A tyrosine, the only aromatic residue of the site, lay amid leucines and charged side chains on the helical surface of the target, flagellar protein FliT from Pseudomonadaceae. The binder was a 68-residue minibinder whose long first helix ran along this surface. All structures and binding outcomes described here were computed predictions, not measurements.

Target sequence: MSISALRFEELGRALREALTRQEWDAIAELDVQVSALLGEAAADEAGVDQVLRQQLEDLVHLYAQLQQDSRAERERLTLELTRLNQSKQAASAYKPLD

Starting binder: PPSPGEASAEERKEVKELIEKIKDLRRPIAKEKAFADWLIARHFNGAKVTEEDLQRADDEIDAEIDAE

In silico complex, binder last:
Amino acid sequence: MSISALRFEELGRALREALTRQEWDAIAELDVQVSALLGEAAADEAGVDQVLRQQLEDLVHLYAQLQQDSRAERERLTLELTRLNQSKQAASAYKPLD
Amino acid sequence: PPSPGEASAEERKEVKELIEKIKDLRRPIAKEKAFADWLIARHFNGAKVTEEDLQRADDEIDAEIDAE
Repeated sequence: MSISALRFEELGRALREALTRQEWDAIAELDVQVSALLGEAAADEAGVDQVLRQQLEDLVHLYAQLQQDSRAERERLTLELTRLNQSKQAASAYKPLD
Repeated sequence: PPSPGEASAEERKEVKELIEKIKDLRRPIAKEKAFADWLIARHFNGAKVTEEDLQRADDEIDAEIDAE
């Protein structure tokens, strides 16, 4: 197993744990580390092996899940903020205008 | 005897493609975070959020992320 494959495995595990806990700040920090490691792996052709390929495949699936969960979180926020705006508007209609 | 342990040209290509795929997936994730941050900021500033504002913010965030 290459050093890159081990590092990707560790980052993938940390990302999955952060996603389970809905820790979006931690996810953002781990994503930066993934970006740096991707750059290192792209530059290191000698470190390519089948284990690295498998870890990158696993990471693709994790990032696809992250994309879906990120979209779901944004949708949740949109609905929550729309509901709050409607409540504010209704309250203004009943109160004297300022 | 067969070459030991060295990645084939096909394996190197597959790894490069996987790296690019992850980079591509990172862009929509960054977009969703930027949009969520934009929504929260609009709410705290008391601004109304209309469907036109959402579409305009979506387009502007895409342009900013693509410009990187």

Each variant was built on the running best, initially the starting binder. Residues belong to the binder unless assigned to the target.

## Variant 1

E32R reversed the charge of a first-helix glutamate that lay against target S70 and formed salt bridges with target R71 and R74. Set against the running best, the variant was predicted to bind less well and was dropped. R32 lost both bridges and lay against target W24 and E73 instead, probably because the neighbouring arginines favored an acidic partner.

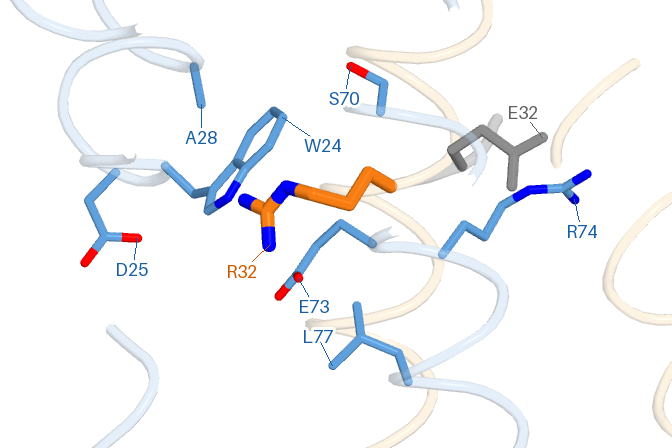
E32R near target W24, S70, E73 and R74, with the old side chain gray, the new one orange and target residues blue. Each close-up shows one of several predicted models, with close polar atoms joined by dashes; the text follows the consensus of the predictions, so the two can differ.

## Variant 2

R12K altered an arginine early in the first helix that touched target V48 and paired with target E45. The modelled interface became neither stronger nor weaker, and R12 stayed. Lysine preserved the packing and the salt bridge, so either long, basic side chain appeared sufficient.

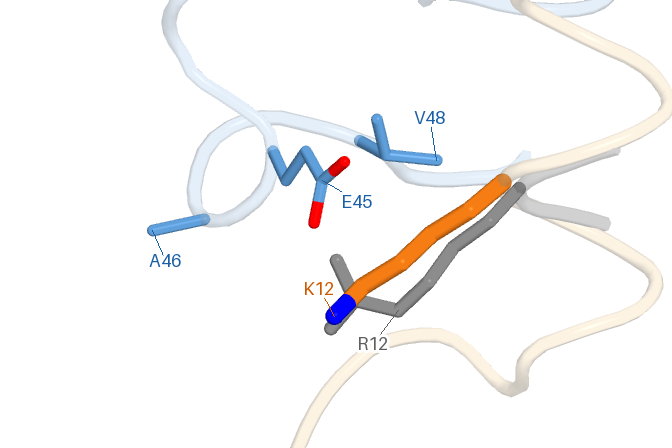
R12K beside target E45, A46 and V48.

## Variant 3

P28F replaced a proline within the first helix that rested on target Q67. The substitution enhanced predicted affinity, and the variant became the running best. F28 met the same glutamine and found no new partner. Because proline lacks the amide hydrogen needed for helical hydrogen bonding, the gain may have come from a more regular helix.

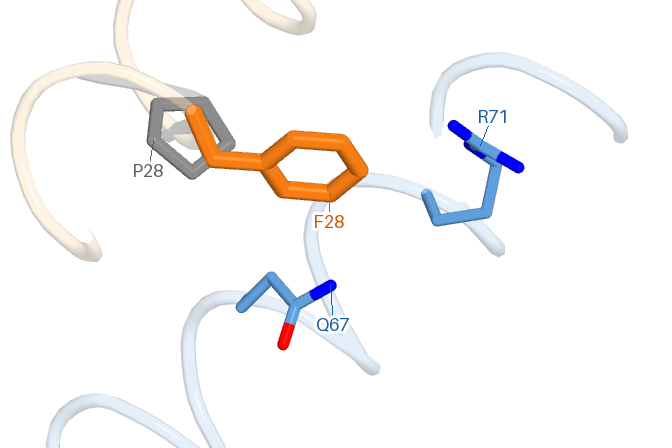
P28F beside target Q67 and R71.

## Variant 4

E32D shortened the glutamate that bridged target R71 and R74. Predicted binding was indistinguishable from that of the running best, which kept E32. Aspartate lay against target S70 and both arginines, although it formed a salt bridge only with R74. Retaining the negative charge seemed to matter more than reach.

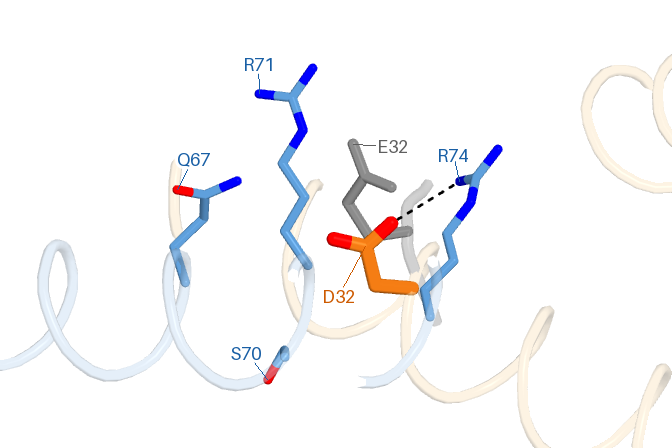
E32D among target Q67, S70, R71 and R74.

## Variant 5

E14R reversed a first-helix charge that had paired with target R53. The computed interface was about as strong as before, and the change was not kept. R14 still lay against that arginine but paired with target E57, while E11 exchanged a hydrogen bond to target Q50 for a salt bridge to target R53. This mixed-charge patch apparently offered partners for either sign.

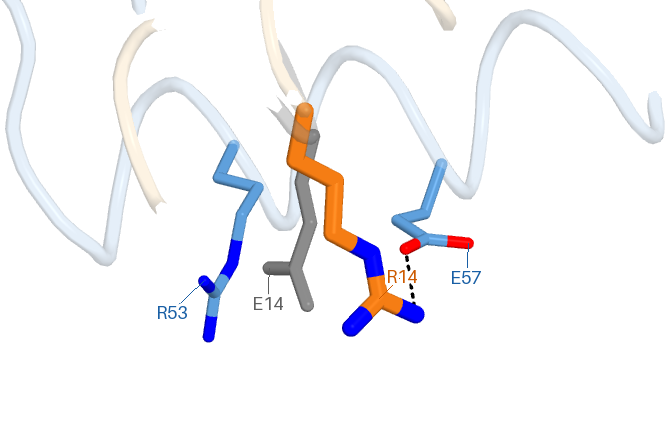
E14R beside target R53 and E57.

## Variant 6

K21R exchanged a first-helix lysine that rested on target V60. The substitution was neutral with respect to predicted affinity, so K21 remained. Arginine made the same contact, presumably through the nonpolar stem that both side chains possess.

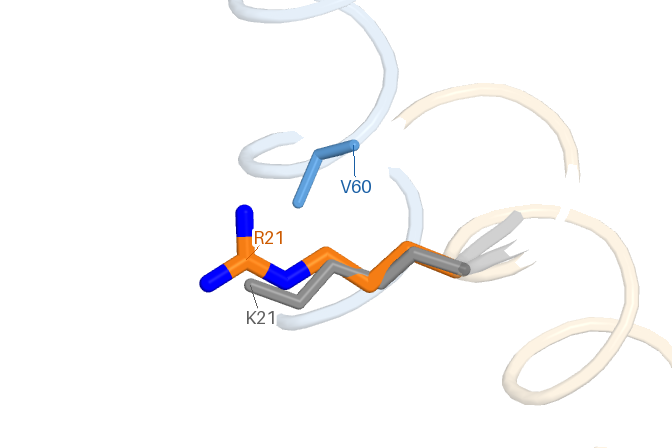
K21R beside target V60.

## Variant 7

A36S added a hydroxyl to a first-helix alanine that only grazed target L77. Predicted binding was superior to that of the running best, and the change was carried forward. Serine lightly brushed target E73, R74 and L77. A polar group may have suited these partly charged surroundings, but such faint contacts did not explain the gain.

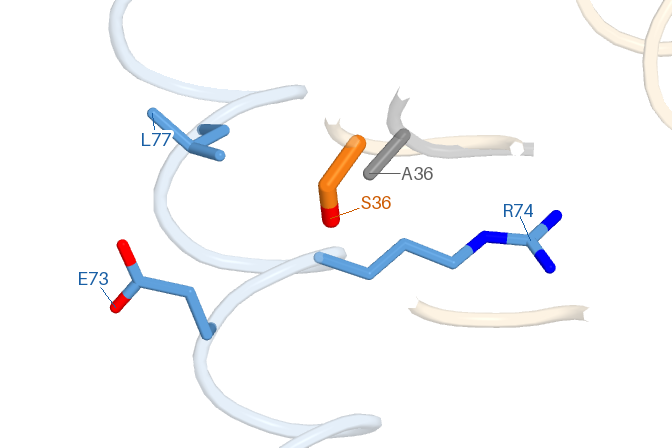
A36S near target E73, R74 and L77.

## Variant 8

E32D/H43I/A47G altered the glutamate bridging target R71 and R74, a late first-helix histidine touching target L81, and a loop alanine with no persistent target contact. The modelled interface became stronger, and all three changes entered the running best.

D32 bridged both arginines, I43 lay against target L81 and N85, and G47 grazed target N85. L18 also reached target V60, while L39 left target L77. Isoleucine plausibly suited the neighbouring leucine, and glycine may have eased the loop's turn. E32D alone had been neutral earlier, but no single change could be credited.

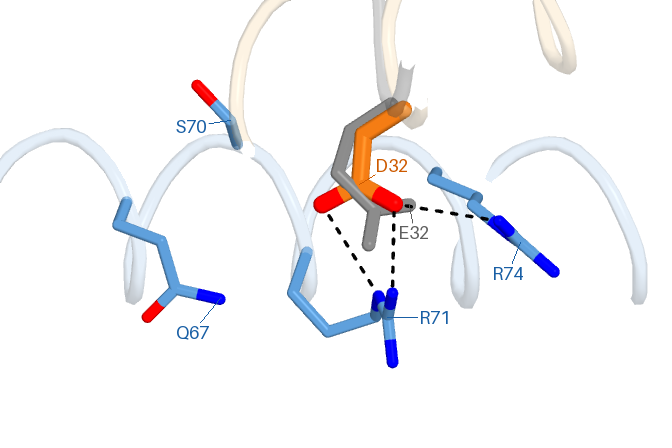
E32D, one of this variant's changes, among target Q67, S70, R71 and R74.

## Variant 9

F28K replaced the phenylalanine that by now only skimmed target Q67. Predicted affinity was essentially unchanged, and F28 was retained. Lysine rested on the glutamine, D32 gained a hydrogen bond to the backbone of target R71, and V49 touched target T82. The aromatic ring seemed dispensable, consistent with the earlier gain arising from proline removal.

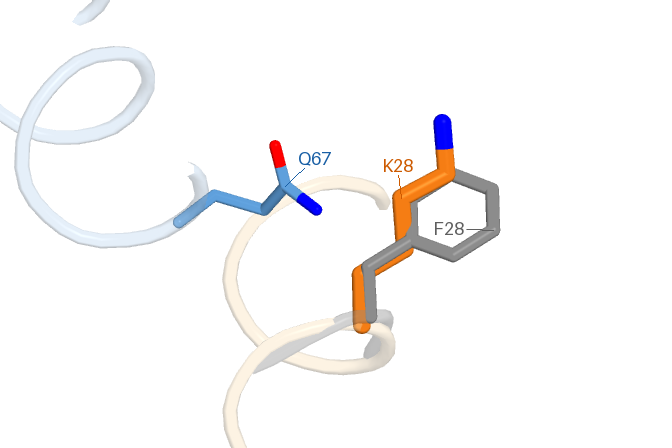
F28K beside target Q67.

## Variant 10

E6L/I22L/F35Q altered an N-terminal loop residue lacking steady target contact, an isoleucine nestled among target L38, L59, V60 and Y63, and a phenylalanine lying on target R74. Predicted binding was far inferior to that of the running best, and the variant was discarded.

L6 remained free and L22 kept the same neighbours, but Q35 made no lasting contact. K33 came close to the like-charged target R74, and L25 shifted from target Q67 to V60. Losing the ring against the arginine was a plausible cause, as was a poorer fit of leucine at position 22, but the changes were not separated.

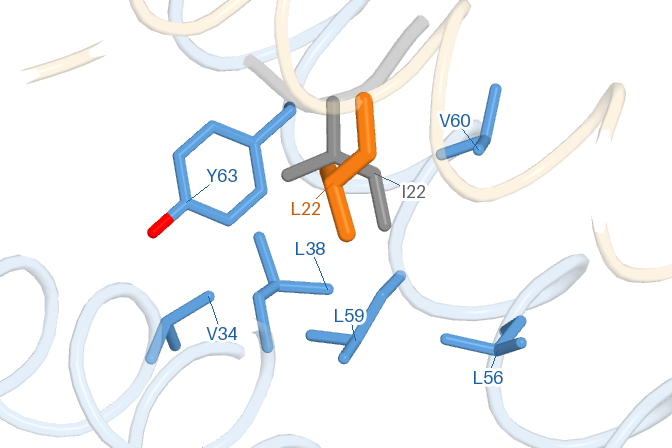
I22L, one of this variant's changes, among target L38, L59, V60 and Y63.

## Variant 11

K48D reversed the charge of a loop lysine at the fringe of target N85 and Q89. The predicted interface neither strengthened nor weakened, and K48 stayed. Aspartate brushed the same uncharged residues, which probably had little preference for either sign.

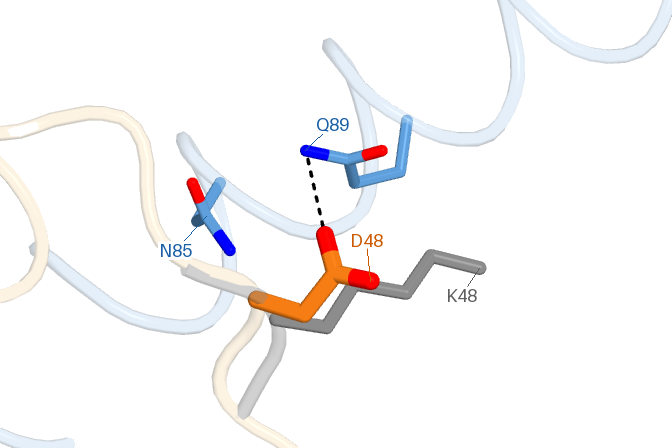
K48D near target N85 and Q89.

## Variant 12

D58F replaced a second-helix aspartate that formed a salt bridge with target R74. The substitution reduced predicted affinity and was not adopted. F58 made no steady target contact, and a new salt bridge between E14 and target R53 did not compensate. As at position 32, removing an acid from beside target R74 appeared costly.

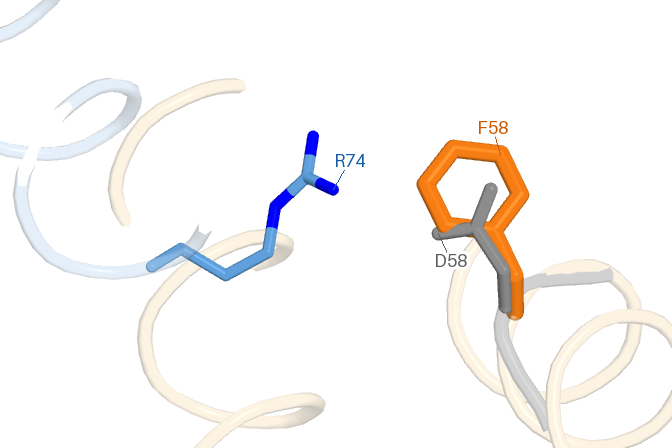
D58F near target R74.

## Variant 13

R42Q neutralized a late first-helix arginine with no sustained target contact. Computed binding matched that of the running best, which was left unchanged. Q42 and V49 reached target L81, and the V49 backbone hydrogen-bonded to target N85. However, L39 moved from target L81 to L77 and I43 left target N85, so gains and losses may have cancelled.

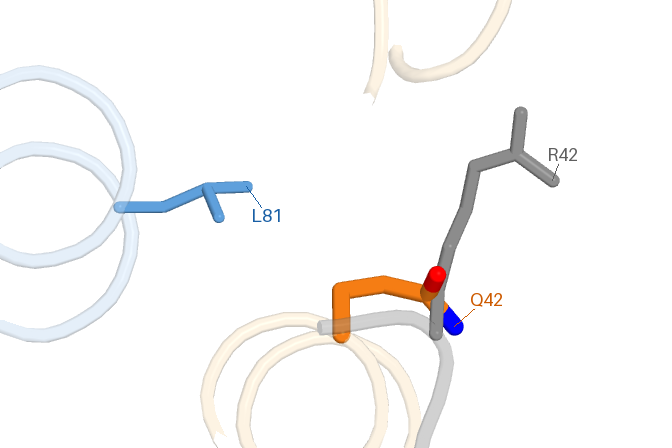
R42Q beside target L81.

## Variant 14

S36Q lengthened the serine that lightly touched target R74 and L77. The modelled interface held at about the same strength, and S36 remained. Glutamine lay more fully against both residues without evident benefit. Either polar side chain seemed acceptable, and added contact alone did not improve the prediction.

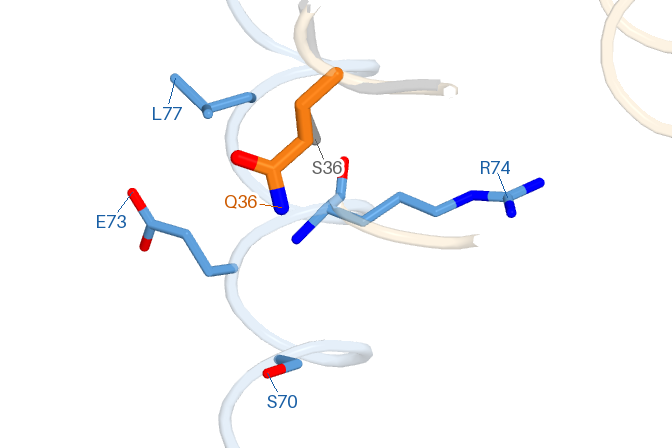
S36Q near target S70, E73, R74 and L77.

## Variant 15

A7G removed an N-terminal loop methyl group that touched target V48. The substitution had no clear effect on predicted affinity, and A7 was kept. Glycine lost the contact, while E14 paired with target R53. The small peripheral contact probably contributed little.

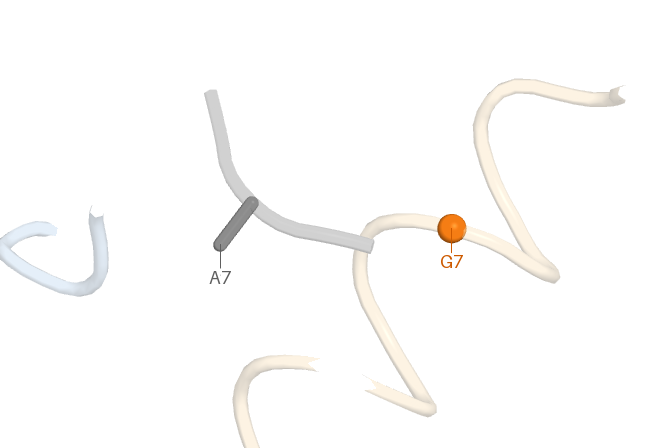
A7G, with the old binder laid onto the new pose and no target residue close enough to be drawn.

## Variant 16

F28A trimmed away the ring that skimmed target Q67. Predicted binding could not be distinguished from that of the running best, so F28 stayed. Alanine likewise only grazed the glutamine, and D32 gained hydrogen bonds to target S70 and the backbone of target R71. With phenylalanine, lysine and alanine faring alike, the absence of proline best accounted for the results here.

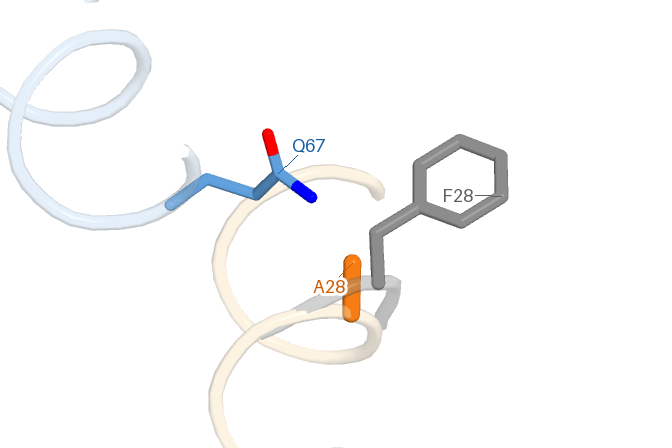
F28A near target Q67.

## Variant 17

I43M placed a longer, unbranched side chain where isoleucine met target L81 and N85. The computed interface was no stronger or weaker, and I43 was retained. Methionine spread across target L77, E80, L81 and L84. This leucine-rich stretch seemed to accept either hydrophobic shape, with no reward for broader coverage.

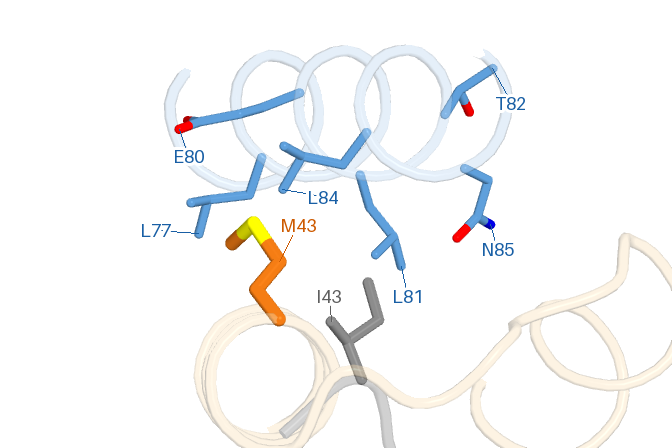
I43M among target L77, E80, L81, L84 and N85.

## Variant 18

K16R/F28K/I40K altered three first-helix residues: a lysine without steady target contact, the phenylalanine grazing target Q67, and an isoleucine resting on target L77. Together the substitutions were neutral for predicted affinity, and none was carried forward. R16 paired with target E45, K28 lay on target Q67, and K40 kept the leucine contact, presumably through its stem. L39 and I43 lost contact with target L81 and N85, respectively, so opposing effects could not be excluded.

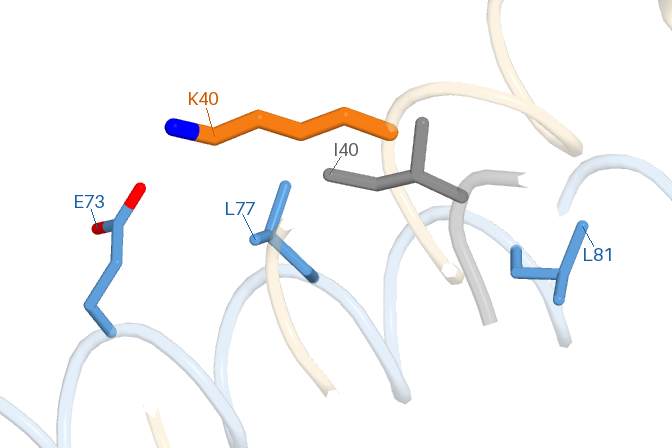
I40K, one of this variant's changes, near target E73, L77 and L81.

## Final design and target preferences

The best design overall was variant 8, carrying P28F/E32D/A36S/H43I/A47G. It was predicted to bind far better than the starting binder, and its interface was modelled with confidence.

Final binder: PPSPGEASAEERKEVKELIEKIKDLRRFIAKDKAFSDWLIARIFNGGKVTEEDLQRADDEIDAEIDAE

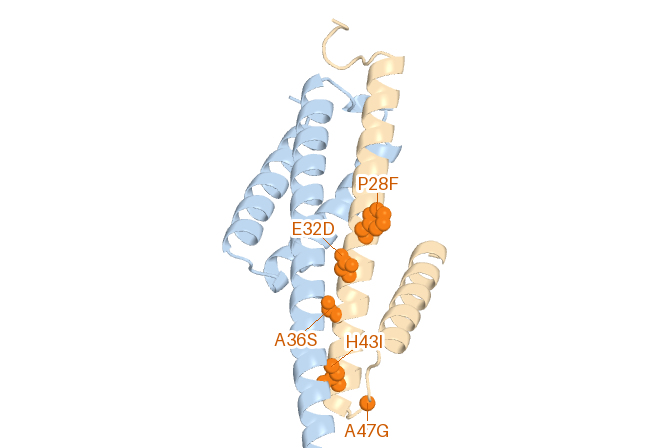
The final complex, with the target pale blue, the binder pale orange and side chains that differ from the start shown as orange spheres.

The predictions favored a long helix presenting a hydrophobic stripe. V15, L18, I19, I22, L25 and I29 covered the target surface around L38, L56, V60 and Y63, while R26 paired with target D31, although none of these binder positions was tested alone. Farther along, L39, I40 and I43 met target L77 and L81, and position 43 accepted isoleucine or methionine.

The clearest preference centred on target R74, where the predictions favored aspartate or glutamate at binder position 32 and aspartate at 58, with F35 lying against the arginine. They also favored serine or glutamine at 36, while phenylalanine, lysine and alanine all served at 28. Positions 12 and 21 accepted either lysine or arginine, and 14 and 48 tolerated either charge. The features to avoid, by these predictions, were proline at 28, loss of either acid beside target R74, and the combination E6L/I22L/F35Q.